# Designing a minibinder for a Thermoprotei DNA methylase domain

The target is a DNA methylase N-4/N-6 domain-containing protein from Thermoprotei, possibly just one domain of it.

Target sequence: MDQVAKEIYRVLKPGGYLGILIGDTRIHKHYVPISHHVLQILLRRGFILREEVVKIQHKMKTTREVWRKLRNRDFLLIYHEKLFILRKPKNIGEYKEYRYSSYINLNWRSDS

Starting minibinder: MRVYRKYPLKKKYEDLTLEERLELADFMLRIYDEERRRRGPSGPPPIVILLWNPDEEPVVLVN

A model of the two together, with the target as the first chain:
């Protein structure tokens, strides 16, 4: 993932927008927050979070339906996907203006 | 990573209506669902990416 984030940062021009849609998962009954890890990587590179779109799944997915019927399940089901919309700031001034929507205490970098 | 499709939109992101922003999100979600179905339960989950440079049409990529 980190290598993909590096390539995205390189090809996206200042003032551009990045959207990324990632599903989270469970391993060994515990939630694996893949989307949150990716978001942190992007914020640390100086991206500004413009939107978080949470899509609620209204129709049953086959995996969720199987787990819903198992009576010995001891975790909640995941029924959403997340889309992050991020902005690559035009310059340091724009980053500073919107820094609460980015990684706090980060020195902004525009060239990599 | 592969280019899936250009999204033929002649507006800047900032100029999209709320409805248009939701439509873009739904477009990406449909690509995600299509790829999940194509790969099956044993395949790696997809990542859908939008790249939208200034003065260019948005491009959607799938990994």
């Amino acid at each position: 993932m980190d290598q993909v984030a590096k390539e995205i940062y390189r090809v996206l021009k200042p003032g551009g927008y990045l959207g990324i849609l990632i599903g989270d998962t469970r391993i060994h009954k515990h939630y694996v927050p893949i989307s949150h890890h990716v978001l942190q990587i992007l914020l640390r590179r100086g991206f500004i979070l413009r939107e978080e779109v949470v899509k609620i799944q209204h129709k049953m997915k086959t995996t969720r339906e199987v787990w819903r019927k198992l009576r010995n399940r001891d975790f909640l089901l995941i029924y959403h996907e997340k889309l992050f919309i991020l902005r690559k700031p035009k310059n340091i001034g724009e980053y500073k203006e919107y820094r609460y929507s980015s990684y706090i205490n980060l020195n902004w970098r525009s060239d990599s | 990573m592969r280019v899936y499709r250009k999204y033929p939109l002649k507006k800047k992101y900032e100029d999209l209506t709320l409805e248009e922003r939701l439509e873009l999100a739904d477009f990406m979600l449909r690509i995600y669902d299509e790829e999940r179905r194509r790969r099956g339960p044993s395949g790696p989950p997809p990542i859908v990416i939008l790249l939208w440079n200034p003065d260019e049409e948005p491009v959607v990529l799938v990994n």

All structures and binding effects here come from computer predictions, not laboratory measurements.

## The helix and the target's strand edge

The first mutant combined L29S, Y32M and N53Q. In the binder's helix, L29 lay against target L21 and K55, and Y32 against target L21 and E81. In a loop, N53 touched target L12 and hydrogen-bonded to K13's backbone. For predicted binding, the trio was beneficial, and it became the best design so far. S29 hydrogen-bonded to target K55, M32 kept L21, and Q53 reached the backbones of both V11 and K13. Binder R36 also paired with target E81. The added polar contacts may explain the gain, though no single mutation can take credit.

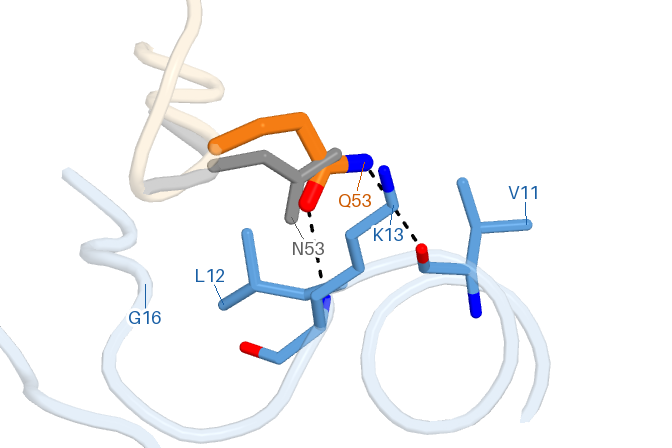
N53Q near target V11, L12, K13 and G16, with the old side chain gray, the new one orange and target residues blue. In every panel, a dashed line is a polar contact in that particular model; only those that persist from model to model count as bonds in the text.

Next came E14F, S29Q and I49E. Loop residue E14 had a salt bridge to target R87, S29 bonded to target K55, and strand residue I49 touched target I20. The predicted effect on binding was detrimental, so the mutant was dropped. F14 lost the salt bridge, Q29 bonded to target E81 instead, and E49 put a charge against hydrophobic I20, probably a poor match.

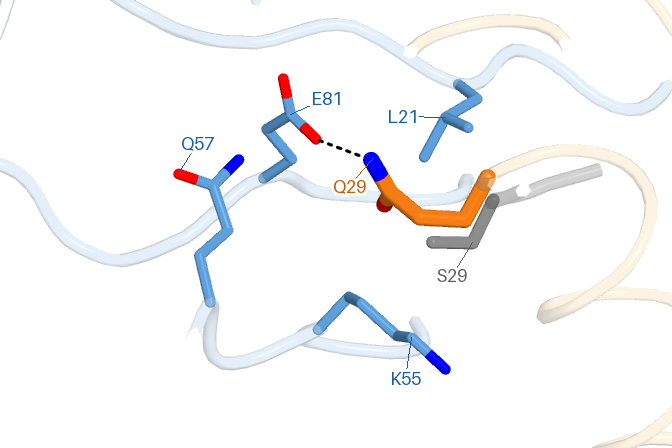
S29Q near target L21, K55 and E81.

Y13I, R36K, L50E and W52Y followed. Y13 rested on target Y17 and I85, and R36 paired with E81. L50 and W52 made strand-to-strand backbone bonds with target G19 and Y17. The result was a large predicted loss against the best design so far. The backbone bonds and salt bridge survived, but I13 lost target I85 and E50 no longer packed on G19, suggesting that hydrophobic cover matters too.

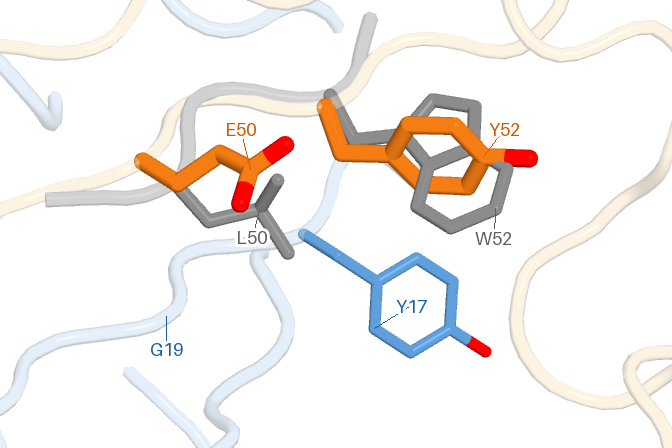
W52Y and L50E beside target Y17 and G19.

Y13A, I49V and L50K altered the side chains covering target Y17, I85, I20 and G19. As far as modelled binding went, this was strongly detrimental. No reliable bound arrangement emerged, so there were no contacts to explain it.

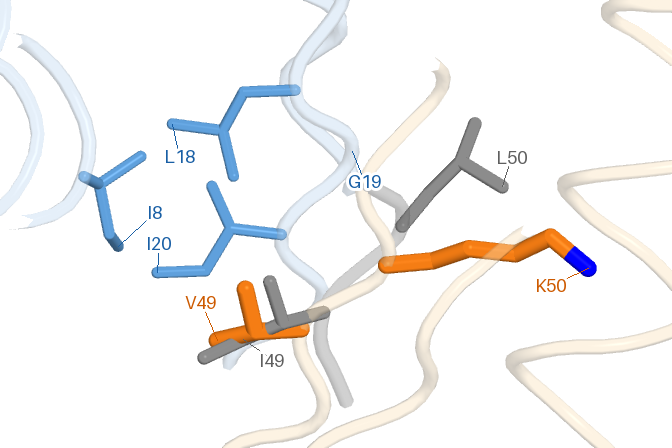
I49V and L50K with target I8, L18, G19 and I20.

Another mutant carried Y13L, D33H, L51W and Q53Y. Y13 covered target Y17 and I85, D33 sat near the like-charged target E81, L51 touched target L12, and Q53 bonded to V11 and K13. The computed effect was very unfavorable. L13 kept its partners, W51 met target V11 and L18, H33 made no lasting contact, and Y53 lost the V11 bond. Two bulky rings may have disturbed the strand's fit.

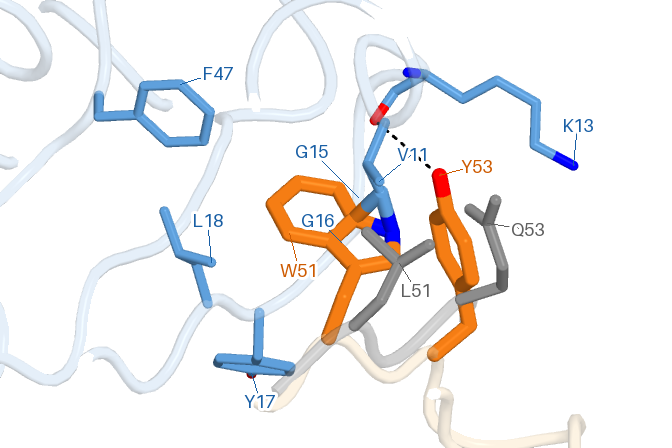
Q53Y and L51W near target V11, K13 and L18.

R21S, M32Y, L50I and W52T came next. Binder R21 lay near the like-charged target R50, M32 touched target L21, and L50 and W52 covered G19 and Y17. Predicted binding fell far below the best design so far. S21 lost contact and I50 held its place. Y32 reached target E81, whose salt bridge with R36 disappeared, and T52 stopped packing on Y17. Either loss might have contributed.

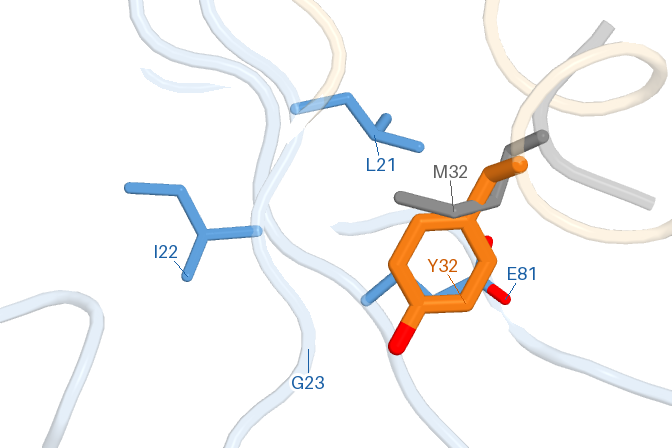
M32Y near target L21 and E81.

## The binder's strand and flanking loops

R21K, I47A, L50M and Q53K changed residues near target R50, I22, G19 and V11–K13, respectively. For modelled binding, the set was detrimental. K21 gained a salt bridge to target E51, and A47 touched I20 and I22. However, M50 stopped packing on G19 and K53 lost its hold, perhaps repelled by target K13.

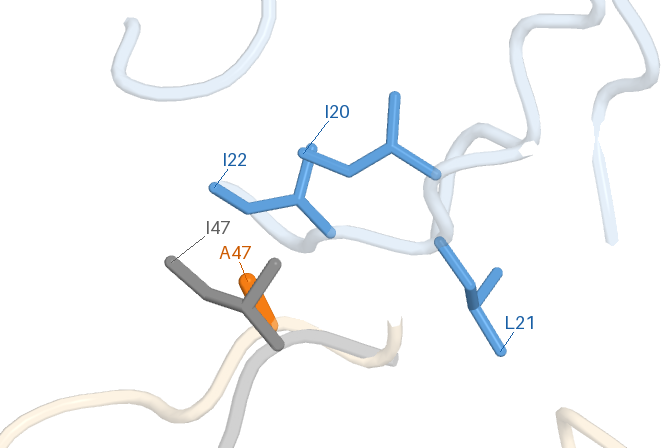
I47A beside target I20, L21 and I22.

In the mutant with A25S, V48A, L50R and Q53Y, the original A25 had only grazed target V53 and L83. V48 and L50 had paired with target L21 and G19, and Q53 with V11 and K13. The predicted effect was strongly detrimental. S25 bonded to target K55, but A48 and R50 kept only backbone bonds, and Y53 lost both hydrogen bonds. One new bond apparently could not offset all that.

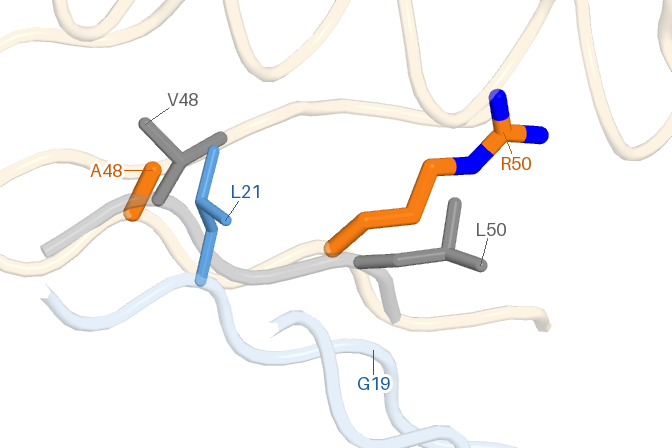
L50R and V48A beside target G19 and L21.

Y13Q, E14Q and M28Y involved the loop over target Y17, I85 and R87, and a helix methionine on target L21 and L83. The computed result was a large loss. Both glutamines largely lost contact, while Y28 traded target L21 for G19. The loop probably needed the ring or the charge it had given up.

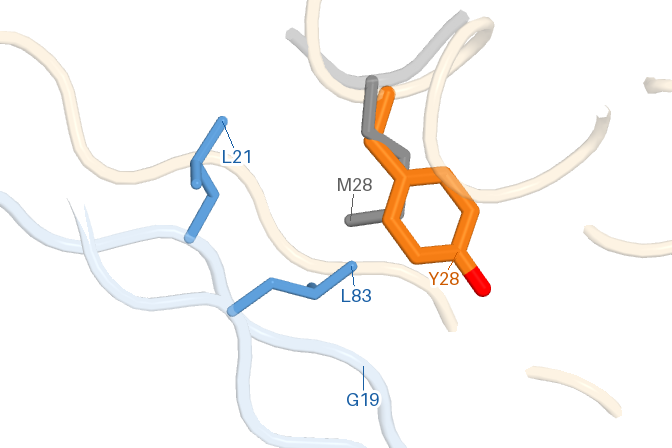
M28Y near target G19, L21 and L83.

E14L, D33A, L50P and P54D replaced residues near target R87, E81, G19 and K13–G16, respectively. For predicted binding, this was highly detrimental, and no dependable complex appeared. Proline lacks the backbone NH used in strand pairing, making P50 a plausible suspect.

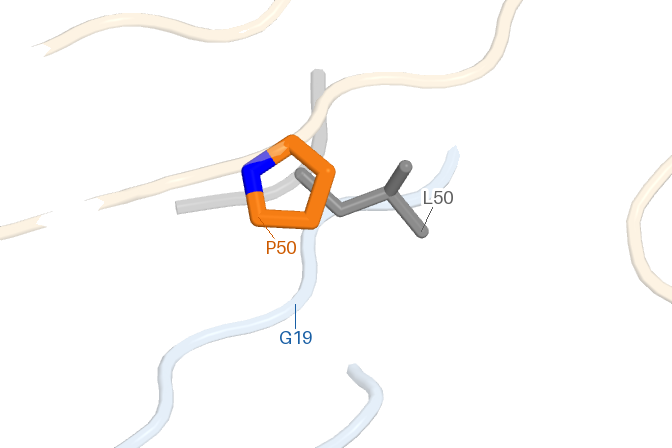
L50P with target G19.

Next were R36L, I49L, L51V and W52Y. R36 paired with target E81, while the three strand residues touched target I20, L12 and Y17. The predicted effect was about neutral, and the mutant was not kept. L49 added target I8, V51 loosened, and Y52 stayed on Y17. R36's salt bridge vanished, but binder D55 and E56 formed new ones with target K13, possibly compensating.

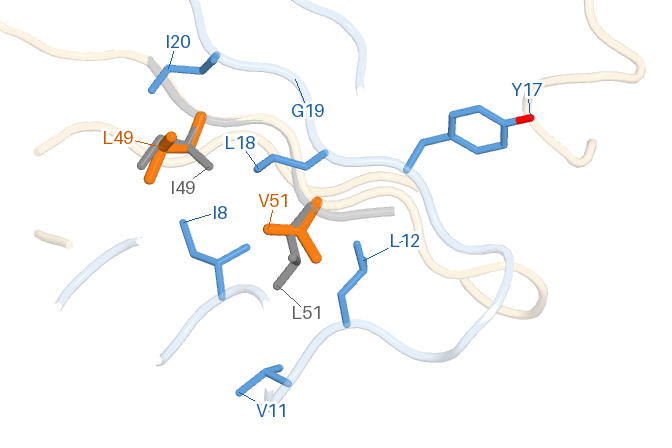
I49L and L51V near target I8, L12 and I20.

T17S, M32K and L50A changed a loop residue with no lasting contact, the methionine on target L21, and the leucine on G19. Modelled binding was roughly level with the best design so far, which stayed in place. S17 remained free, K32 took over target E81 from R36, and A50 kept only its backbone bond. Leucine's packing at position 50 thus seemed dispensable, at least in this combination.

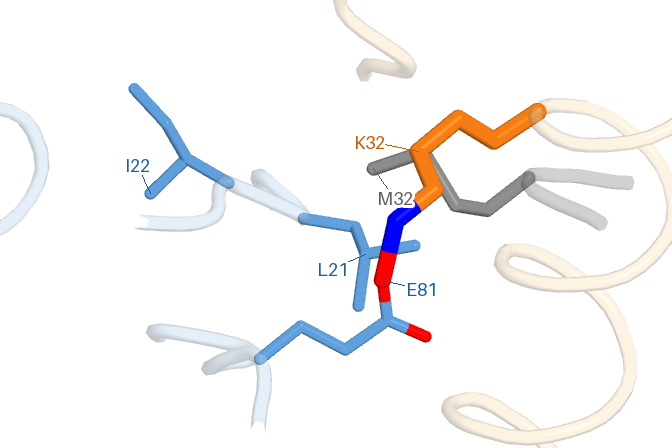
M32K near target L21, I22 and E81.

E14I, D26Y and P46Y replaced the partner of target R87 and two residues brushing target K55 and L21. For computed binding, they were very detrimental. I14 lost the salt bridge, neither tyrosine found a steady partner, and binder M28, I47 and V48 lost packing on target L21 and I22. The interface may have shifted more broadly.

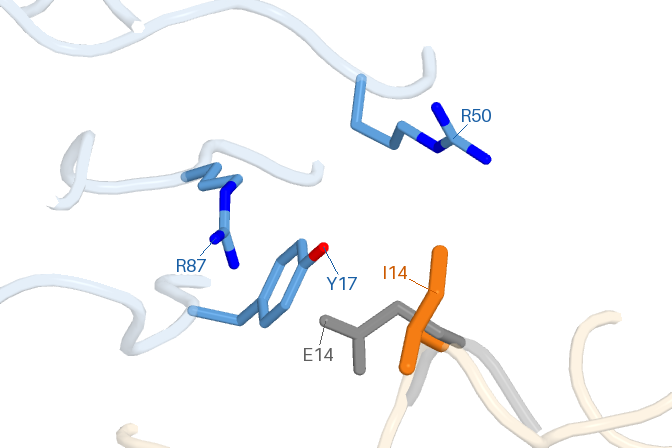
E14I near target Y17, R50 and R87.

M1F, Y13F and I49A followed. Binder M1 skimmed target V4, Y13 covered Y17 and I85, and I49 covered I20. The predicted effect was strongly unfavorable. F1 packed on target V4 and F13 kept both partners, but A49 hardly reached I20. That lost packing is a likely cause, though the missing tyrosine hydroxyl could also matter.

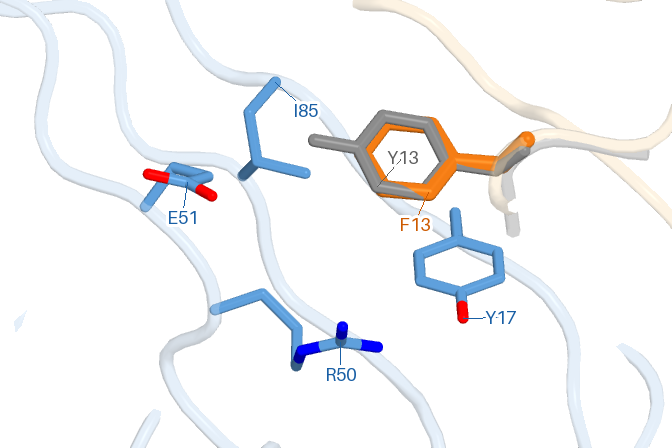
Y13F near target Y17, R50, E51 and I85.

## The helix face over target V53 and L83

A25I, P45L, W52F and E56G came together. A25 barely reached target V53 and L83, loop residue P45 had no steady partner, W52 lay on target Y17, and E56 brushed K13. The result was a predicted gain, making this the best design so far. I25 packed on target V53 and L83, L45 found T25, and F52 kept Y17. G56 made no lasting contact, while binder D55 paired with target K13. Fuller hydrophobic packing plausibly helped.

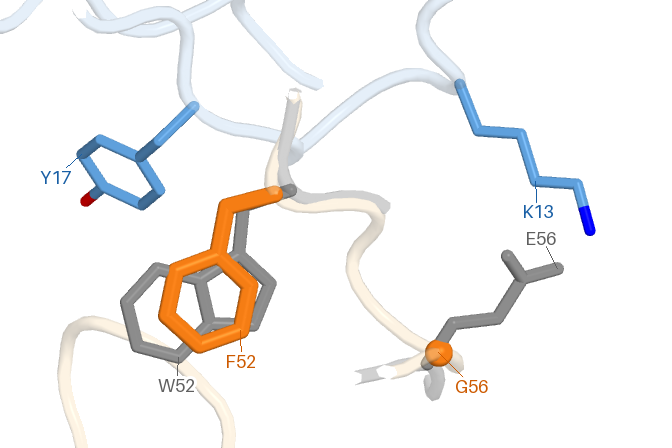
W52F and E56G near target K13 and Y17.

On this new background came M28Y, R36L and D55M. M28 covered target G19, L21 and L83, while R36 and D55 paired with target E81 and K13. For predicted binding, the combination was strongly detrimental. Y28 added a bond to target G19's backbone, but both salt bridges disappeared and L50 stopped packing on G19. Since R36L had been tolerated earlier, crowding by Y28 or losing D55 seems more suspect.

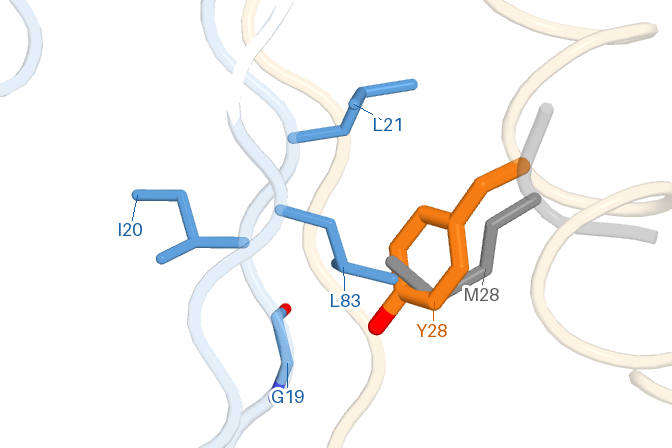
M28Y near target G19, L21 and L83.

M32K, L50Y, F52V and Q53V changed residues on target L21, G19, Y17 and V11–K13, respectively. The modelled effect was detrimental. K32 again took target E81 from R36, and Y50 held G19. However, V52 lost both packing and backbone pairing with Y17, and V53 of the binder lost contact, suggesting that this end of the strand had loosened.

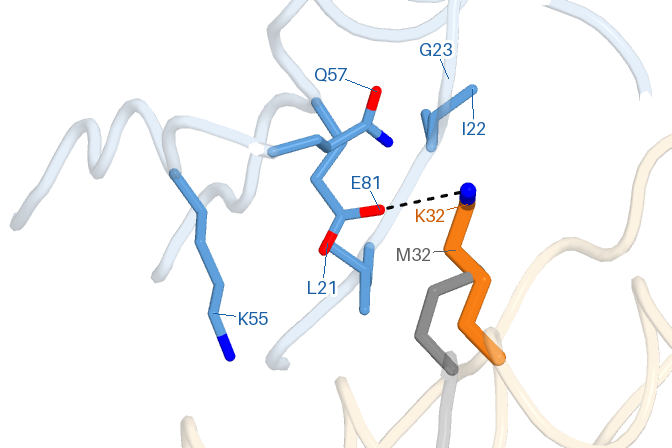
M32K near target L21, K55 and E81.

Next came E14P, I25N, G40N and I47V. E14 now only grazed target Y17 and R87, I25 covered target V53 and L83, G40 brushed T62, and I47 covered I20 and I22. Predicted binding dropped far below the best design so far. P14 touched target Y17 and N40 made no steady contact. N25 lost target V53, and V47 left both isoleucines for target M1, probably weakening two hydrophobic patches.

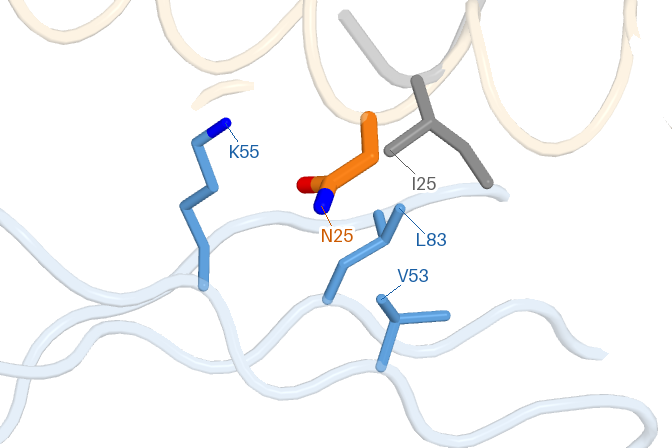
I25N near target V53, K55 and L83.

E14D, I25E, D33E and P41V altered the light contact with target Y17 and R87, the packing on V53 and L83, a salt bridge to K55, and a loop contact with T62. For computed binding, this was detrimental. D14 bonded to target Y17 and R87, and V41 kept T62. But E33 lost K55, and E25 lost V53 while placing a charge against L83, likely outweighing the gains.

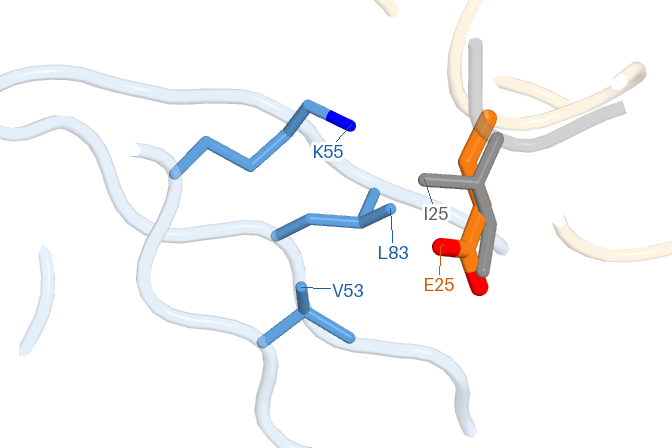
I25E near target V53, K55 and L83.

## What this target wants

The best design overall carried L29S, Y32M, N53Q, A25I, P45L, W52F and E56G. It was predicted to bind far better than the start, with a confidently modelled interface.

Final sequence: MRVYRKYPLKKKYEDLTLEERLELIDFMSRIMDEERRRRGPSGPLPIVILLFQPDGEPVVLVN

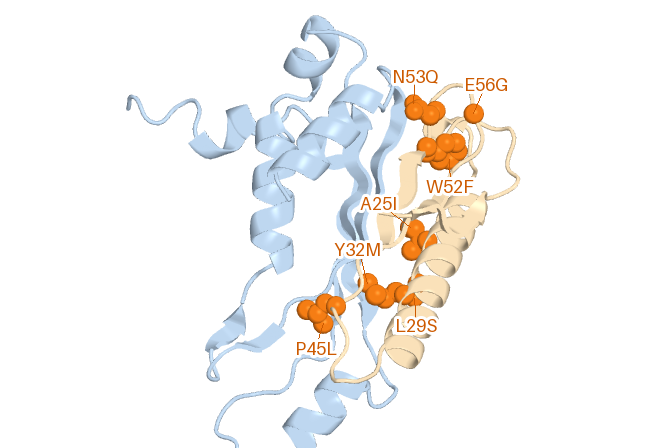
The final complex, with the target pale blue, the binder pale orange and side chains that differ from the start as orange spheres.

The predictions favor a strand whose positions 48, 50 and 52 pair with the backbone of target L21, G19 and Y17. They prefer sizeable hydrophobic residues at 47 and 49 for target I8, I20 and I22, and an aromatic at 52. On the helix, they favor I25, M28 and M32 over target V53, L83 and L21, with Y13 in the loop covering Y17 and I85.

Around that core, the models favor polar partners: S29 and D33 for target K55, a basic residue for E81, Q53 for the V11 and K13 backbone, and D55 for K13's charge.

Mutations always came in groups, so individual blame remains uncertain. Still, the predictions argue against charge or proline at 49 and 50, polar residues at 25, tyrosine at 28, small side chains at 49 or 52, and replacing Y13, E14 or Q53.